# Designing a minibinder against an NTP pyrophosphohydrolase-like domain

The target is an NTP pyrophosphohydrolase-like domain from unclassified Caudoviricetes.

Target sequence: MAKLNYPRVVDWAMHRRILDESTAQSQMLKGTEEHGEMATAILNGDRDELIDAVGDQLVVAIIQCAQLGYTDELEEWLDVPSYSFYKESEGALLFYKQRLSEALLVTVQQGNVAASLARSRCARGDFDNLFDHLFRLCYVFGVSPHQALDSVYDIISKRDGVMRNGVWVKVGDL

Starting binder: MSEDEAKLEKLKADLRKAVSFLKDNPDVKEDLKEFEKALDEAKSVEEAFGAQKDFAKKVLERFQ

This is the structural model for those sequences.
Amino acid sequence: MAKLNYPRVVDWAMHRRILDESTAQSQMLKGTEEHGEMATAILNGDRDELIDAVGDQLVVAIIQCAQLGYTDELEEWLDVPSYSFYKESEGALLFYKQRLSEALLVTVQQGNVAASLARSRCARGDFDNLFDHLFRLCYVFGVSPHQALDSVYDIISKRDGVMRNGVWVKVGDL
Amino acid sequence: MSEDEAKLEKLKADLRKAVSFLKDNPDVKEDLKEFEKALDEAKSVEEAFGAQKDFAKKVLERFQ
């Protein structure tokens, strides 16, 4: 049993007024940007950038869950399960396809979240699946979801404000 | 360009980036063409996400 340290992300977002001054819908654009960066990291074989992009997606999704009233569910959703996947030694093509499949499954769950948010429908199942597939992606690429979340939190907790692509965000508006 | 149009174009660029790890895969070449067309024709955030989800589901059938 390996639960992510999500409560400090929720506290951070609350203290920066992100929970009150933005919406899960507006966070969707940021989440999509980070998902695109994940794909670039995969394309380039850049492990450090993959860790960063996964961590950023986790932070965005945790914030969205808090904004939607799903904070109680995070206790279960962020308890990272054990997975069984093909090893490269068992077949290089199967291993490669497994990596591509898990990356695309994250993409599918992003789309499911976006669709539910656009229609103001309950997205609990969509977020459950998104977290699960982010963890699966971590496993097939040999990265730790705990490291991903913790390293991004360490960065954001020490900075005053951030720039969002295409949007000026003041320090007090994070 | 209006602010809403700029946000949609930024989203489309990010959605194209999100599948870029497949750009040289010959098995999905036609799926990528269909995706690009669907994104070009998308007039809303919802349609753009729909196009990407449809692409991802179709390609997943080839891998599993």

All structures and outcomes here come from comparing computed predictions, and none is measured.

1. The first candidate puts glutamate in place of the binder's Asp27 and tyrosine in place of its Phe49, and predicted binding improves. Glu27, in a loop, gains a salt bridge to target Lys97. Tyr49, in helix 3, keeps the ring's contacts with target Met28, Thr32 and Ala114 and adds a hydrogen bond to Thr32. Either replacement could be responsible, and both enter the working design.

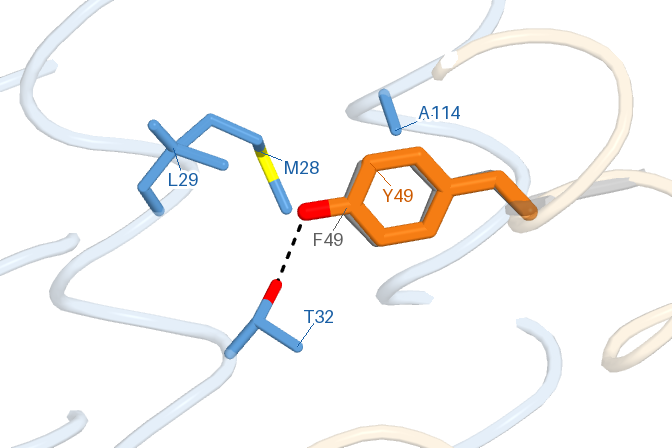
Tyrosine in place of Phe49 near target Met28, Leu29, Thr32 and Ala114, with the old side chain gray, the new one orange and target residues blue. These views use one predicted model apiece and draw its polar contacts as dashes; the discussion ignores those that don't recur across predictions.

2. With alanine in place of Val59, the binder is predicted to outperform the working design. Both helix 3 side chains touch target Leu104, but Tyr49 now also hydrogen-bonds to the backbone of target Met28. The smaller residue may let the helix settle better, and it is kept.

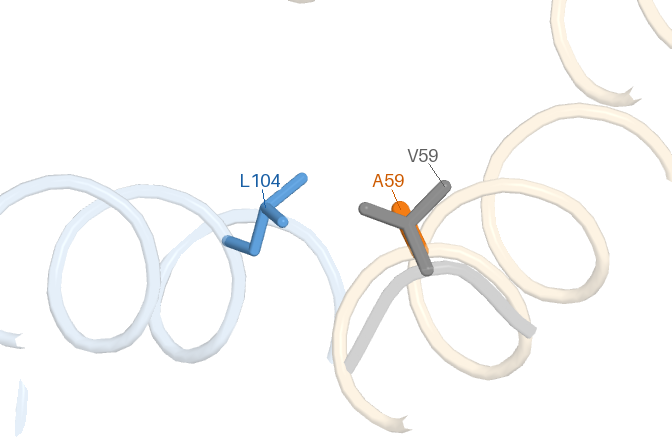
Alanine in place of Val59, beside target Leu104.

3. Threonine in place of both Gln52 and Ala56 ranks below the working design in the model. Thr52 only grazes target Thr107, while Thr56 adds contacts with target Leu104 and Val108. Tyr49, meanwhile, loses its packing against target Met28 and Thr32. Extra bulk at 56 may shift helix 3, though either replacement could be at fault. Both are dropped.

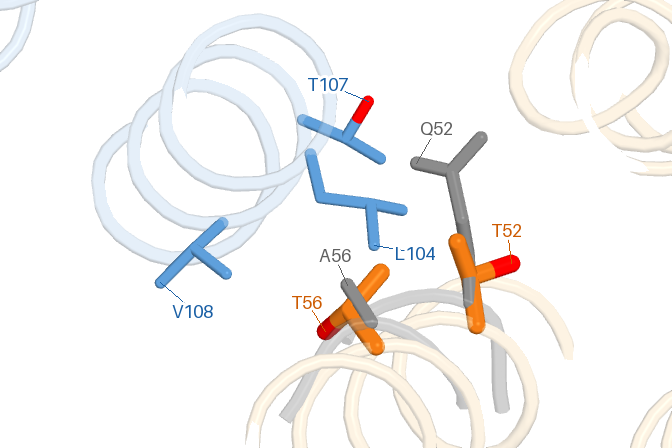
Threonines in place of Gln52 and Ala56, with target Leu104, Thr107 and Val108.

4. Leucine in place of Lys57 is a predicted improvement. Both rest against target Val108, a nonpolar neighbor that probably suits leucine better than a charged residue. Binder Phe63 gains a backbone hydrogen bond to target Ser101, while the Glu27 salt bridge disappears. Leu57 joins the working design.

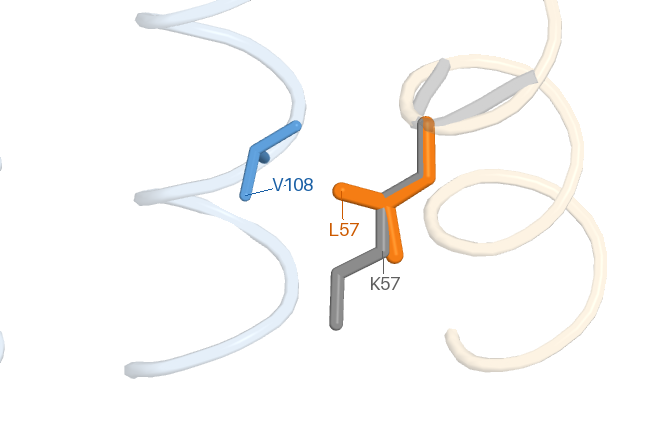
Leucine in place of Lys57, beside target Val108.

5. Leucine in place of Phe63 leaves predicted binding about the same. The ring near the end of helix 3 reaches target Lys97, Leu100 and Leu104, whereas leucine reaches only Leu100. The Glu27 salt bridge returns and may compensate. Phe63 stays.

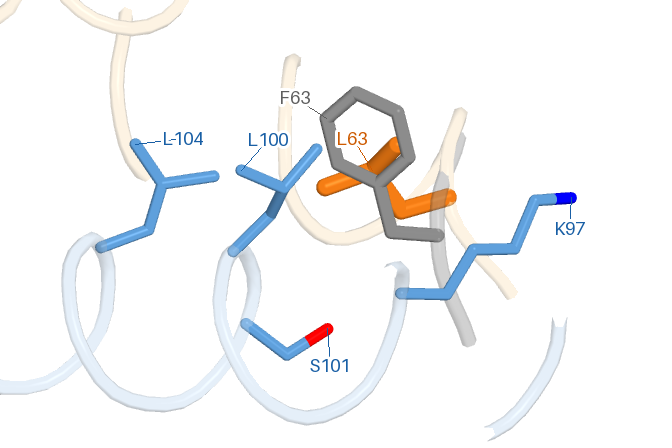
Leucine in place of Phe63, with target Lys97, Leu100, Ser101 and Leu104.

6. With valine in place of Leu22, the binder is expected to perform like the working design. The shorter helix 1 side chain keeps target Leu100 but loses Leu104, perhaps harmlessly because other binder residues also cover it. Leu22 stays.

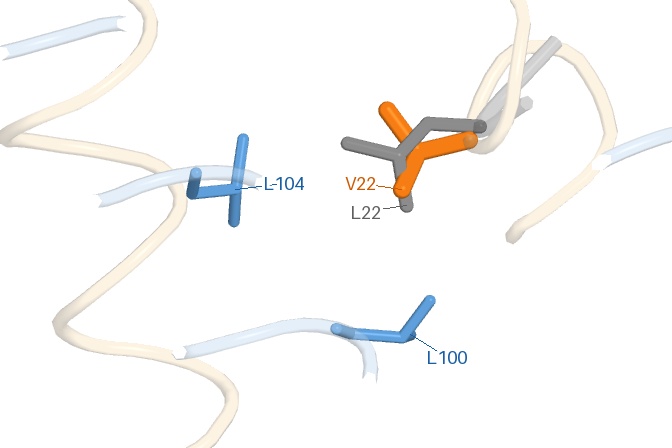
Valine in place of Leu22, near target Leu100 and Leu104.

7. The model places methionine in place of Leu15 level with the working design. Either side chain lies against target Thr32, suggesting that this helix 1 site accepts nonpolar residues of similar size. The replacement is not kept.

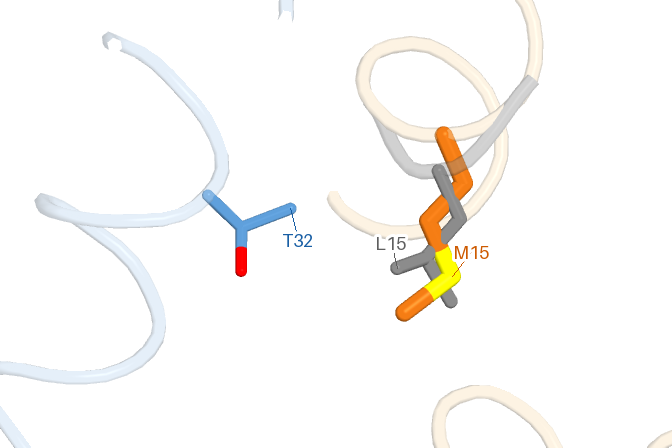
Methionine in place of Leu15, beside target Thr32.

8. Asparagine in place of Phe21 is a large predicted regression. From helix 1, the ring contacts target Ala39, Ile42, Leu43, Leu100, Ala103 and Leu104, and with asparagine the model cannot place the binder reliably. A small polar amide is probably a poor match for this hydrophobic patch. Phe21 stays.

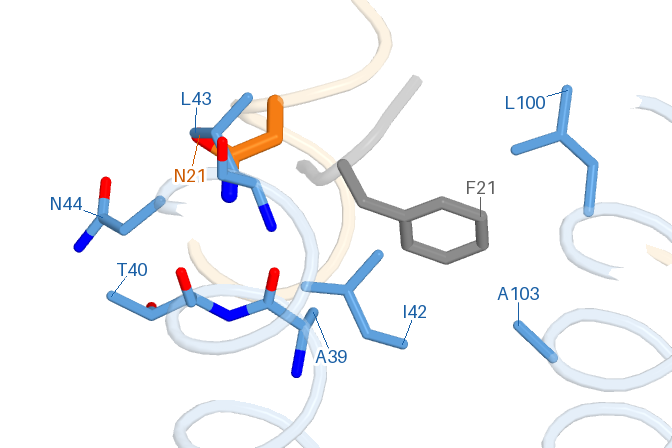
Asparagine in place of Phe21, laid onto the earlier pose, with target Ala39, Ile42, Leu43, Leu100 and Ala103.

9. Glycine in place of Leu60 impairs predicted binding. Leucine sits against target Ser101, Leu104 and Leu105, while glycine merely brushes the first two. Removing the side chain likely costs hydrophobic burial, and glycine may also loosen helix 3. Leu60 stays.

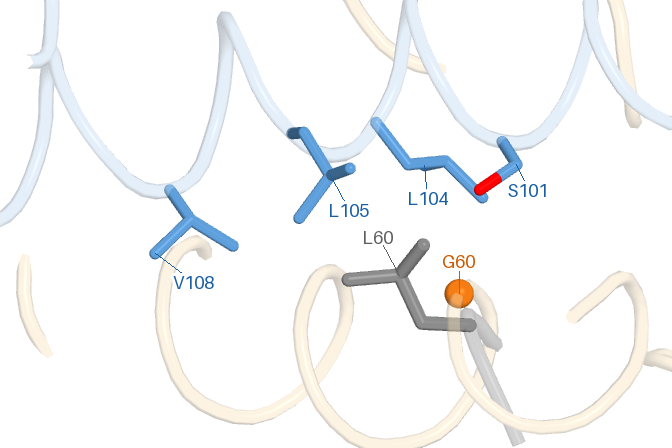
Glycine in place of Leu60, with target Ser101, Leu104, Leu105 and Val108.

10. With alanine in place of Leu11, the binder is predicted to match the working design. Contact with target Leu29 and Thr32 dwindles to a light touch on Leu29, and binder Lys10 loses its salt bridge to target Glu33. This stretch of helix 1 seems to contribute little. Leu11 is retained.

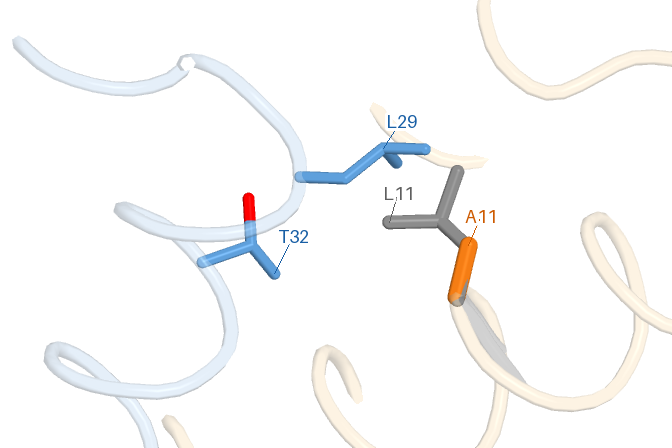
Alanine in place of Leu11, near target Leu29 and Thr32.

11. Tryptophan in place of Phe21, together with arginine in place of Gln52, ranks far below the working design in the model. No dependable pose emerges. The larger ring may not fit the patch around target Ile42 and Leu100, or arginine may sit poorly by target Thr107. The effects cannot be separated, and neither replacement is kept.

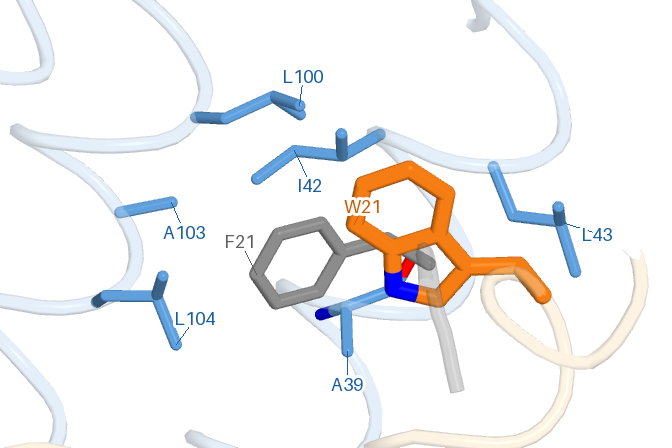
Tryptophan in place of Phe21, laid onto the earlier pose, with target Ala39, Ile42, Leu43, Leu100, Ala103 and Leu104.

12. Isoleucine in place of Leu57 and glutamate in place of Phe63 make a large predicted regression. Ile57 scarcely reaches target Val108, and Glu63 only skims target Lys97, Leu100 and Ser101. Since leucine is tolerated at 63, a charge beside the target's leucines is a plausible cause, but isoleucine's different branching may also matter. Both are dropped.

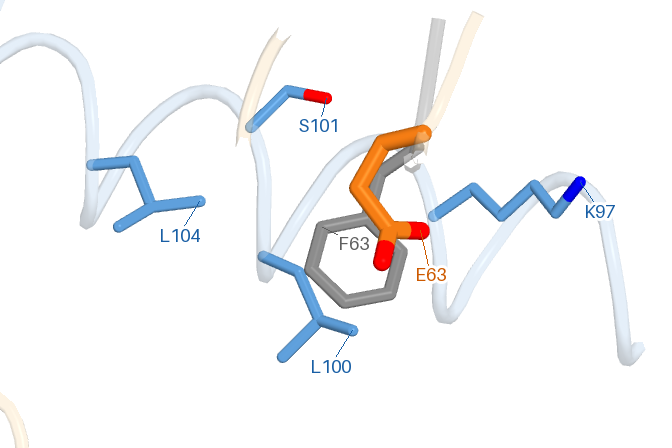
Glutamate in place of Phe63, with target Lys97, Leu100, Ser101 and Leu104.

13. Lysine in place of Tyr49 sharply impairs predicted binding. Tyrosine lies against target Met28, Thr32 and Ala114 and hydrogen-bonds to the first two, whereas the lysine candidate has no reliable pose. A flexible, charged chain probably cannot fill a site that accommodates phenylalanine or tyrosine. Tyr49 stays.

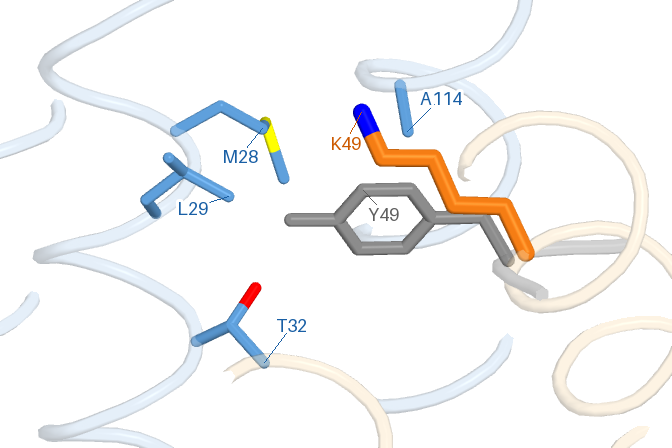
Lysine in place of Tyr49, laid onto the earlier pose, with target Met28, Leu29, Thr32 and Ala114.

14. With phenylalanine in place of Ala56, the binder is predicted to underperform the working design by a wide margin. Alanine's methyl group meets target Thr107, and with the ring the binder's placement becomes uncertain. The helices probably approach too closely here to admit a large side chain. Ala56 stays.

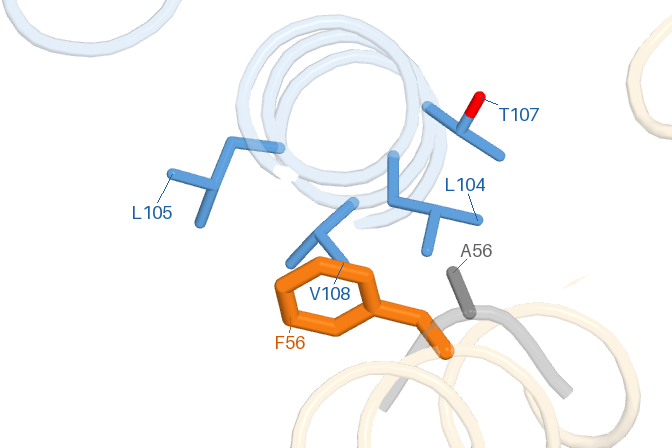
Phenylalanine in place of Ala56, laid onto the earlier pose, with target Leu104, Leu105, Thr107 and Val108.

15. The model puts alanine in place of Leu57 below the working design. Alanine hardly reaches target Val108, and binder Lys53 loses contact with target Gly111. Taken with the lysine comparison, this suggests that the site needs reach as well as nonpolar character. Leu57 stays.

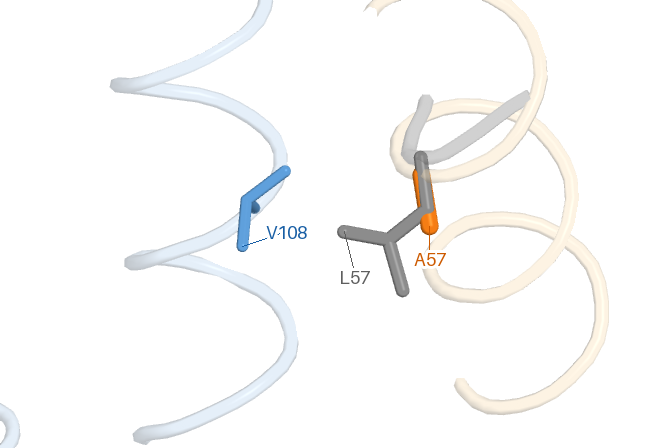
Alanine in place of Leu57, beside target Val108.

16. Tyrosine in place of Lys17 brings no clear predicted change. This helix 1 position still contacts target Gly36 but gives up its salt bridge to target Glu37, so that charge pair appears dispensable. Lys17 is retained.

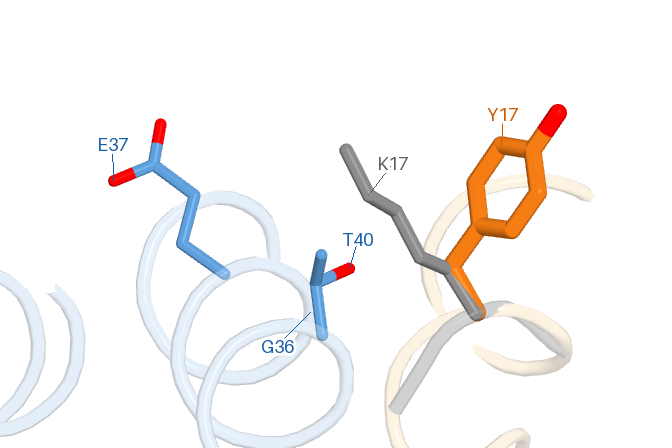
Tyrosine in place of Lys17, with target Gly36, Glu37 and Thr40.

17. Arginine in place of Glu46 leaves predicted binding essentially unaltered. In helix 3, contact with target Ala118 and a salt bridge to target Arg119 give way to two positive charges close together. The contacts do not explain why this costs so little. Glu46 stays.

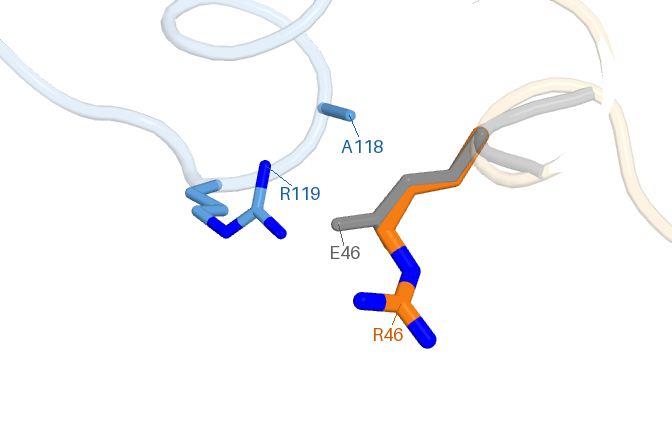
Arginine in place of Glu46, near target Ala118 and Arg119.

18. With isoleucine in place of Leu22, the binder is expected to perform like the working design. As with valine, contact with target Leu100 survives and contact with Leu104 does not, so the exact shape of this nonpolar residue seems unimportant. Leu22 stays.

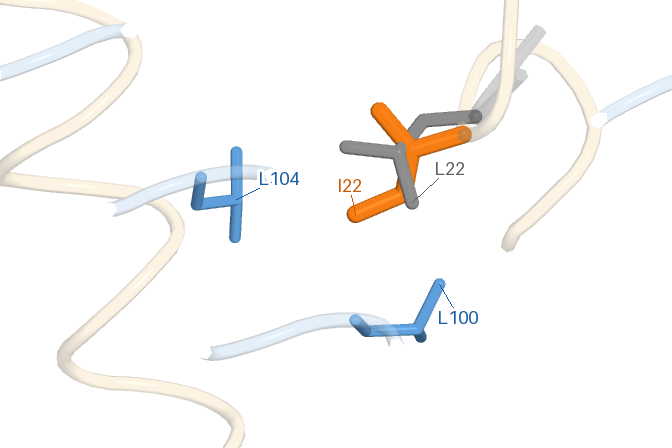
Isoleucine in place of Leu22, near target Leu100 and Leu104.

19. Phenylalanine in place of Asn25, with lysine in place of Ala56, ranks far below the working design in the model. No trustworthy pose results. Phenylalanine cannot make the loop asparagine's hydrogen bond to target Tyr96, and lysine may crowd target Thr107. Crowding would fit the other results at 56, but either replacement could be responsible. Neither is kept.

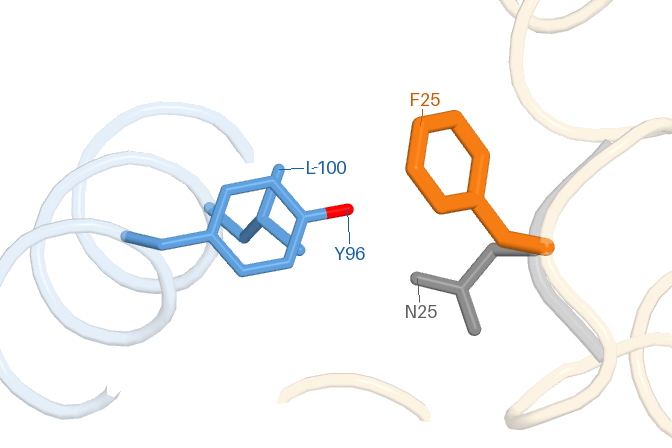
Phenylalanine in place of Asn25, laid onto the earlier pose, with target Tyr96 and Leu100.

The best design overall is the fourth candidate, carrying Glu27, Tyr49, Leu57 and Ala59. It is predicted to bind far better than the starting binder, with a confidently modelled interface.

Final binder: MSEDEAKLEKLKADLRKAVSFLKDNPEVKEDLKEFEKALDEAKSVEEAYGAQKDFALKALERFQ

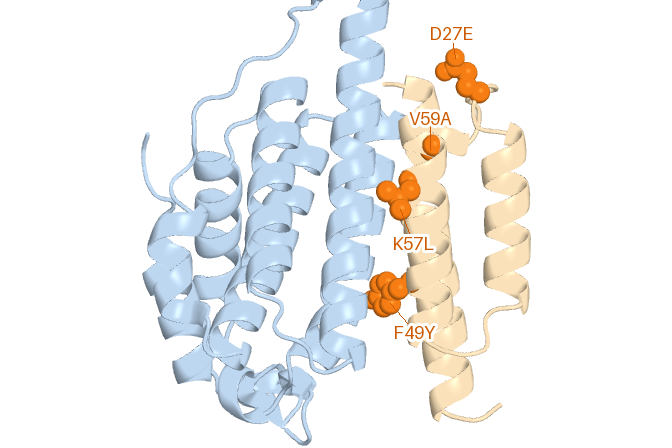
The final complex, with the target pale blue, the binder pale orange and side chains that differ from the start as orange spheres.

Against this target, the predictions favor nonpolar side chains sized to their sites. Two binder rings appear to anchor the interface: Phe21 on the patch around target Ile42, Leu43 and Leu100, and Tyr49 against target Met28, Thr32 and Ala114, where its hydroxyl adds hydrogen bonding. Along helix 3, the model prefers leucine at 57 to cover target Val108, leucine at 60 to cover target Leu104 and Leu105, and small alanines at 56 and 59. Binder positions 15, 22 and 63 accept the other nonpolar residues tried, while Leu11 and the salt bridges from Lys17 and Glu46 seem to matter little individually. The predictions argue against a small polar residue at 21, lysine at 49, bulk at 56, trimming the side chains at 57 or 60 and, less certainly, tryptophan at 21 or a negative charge at 63.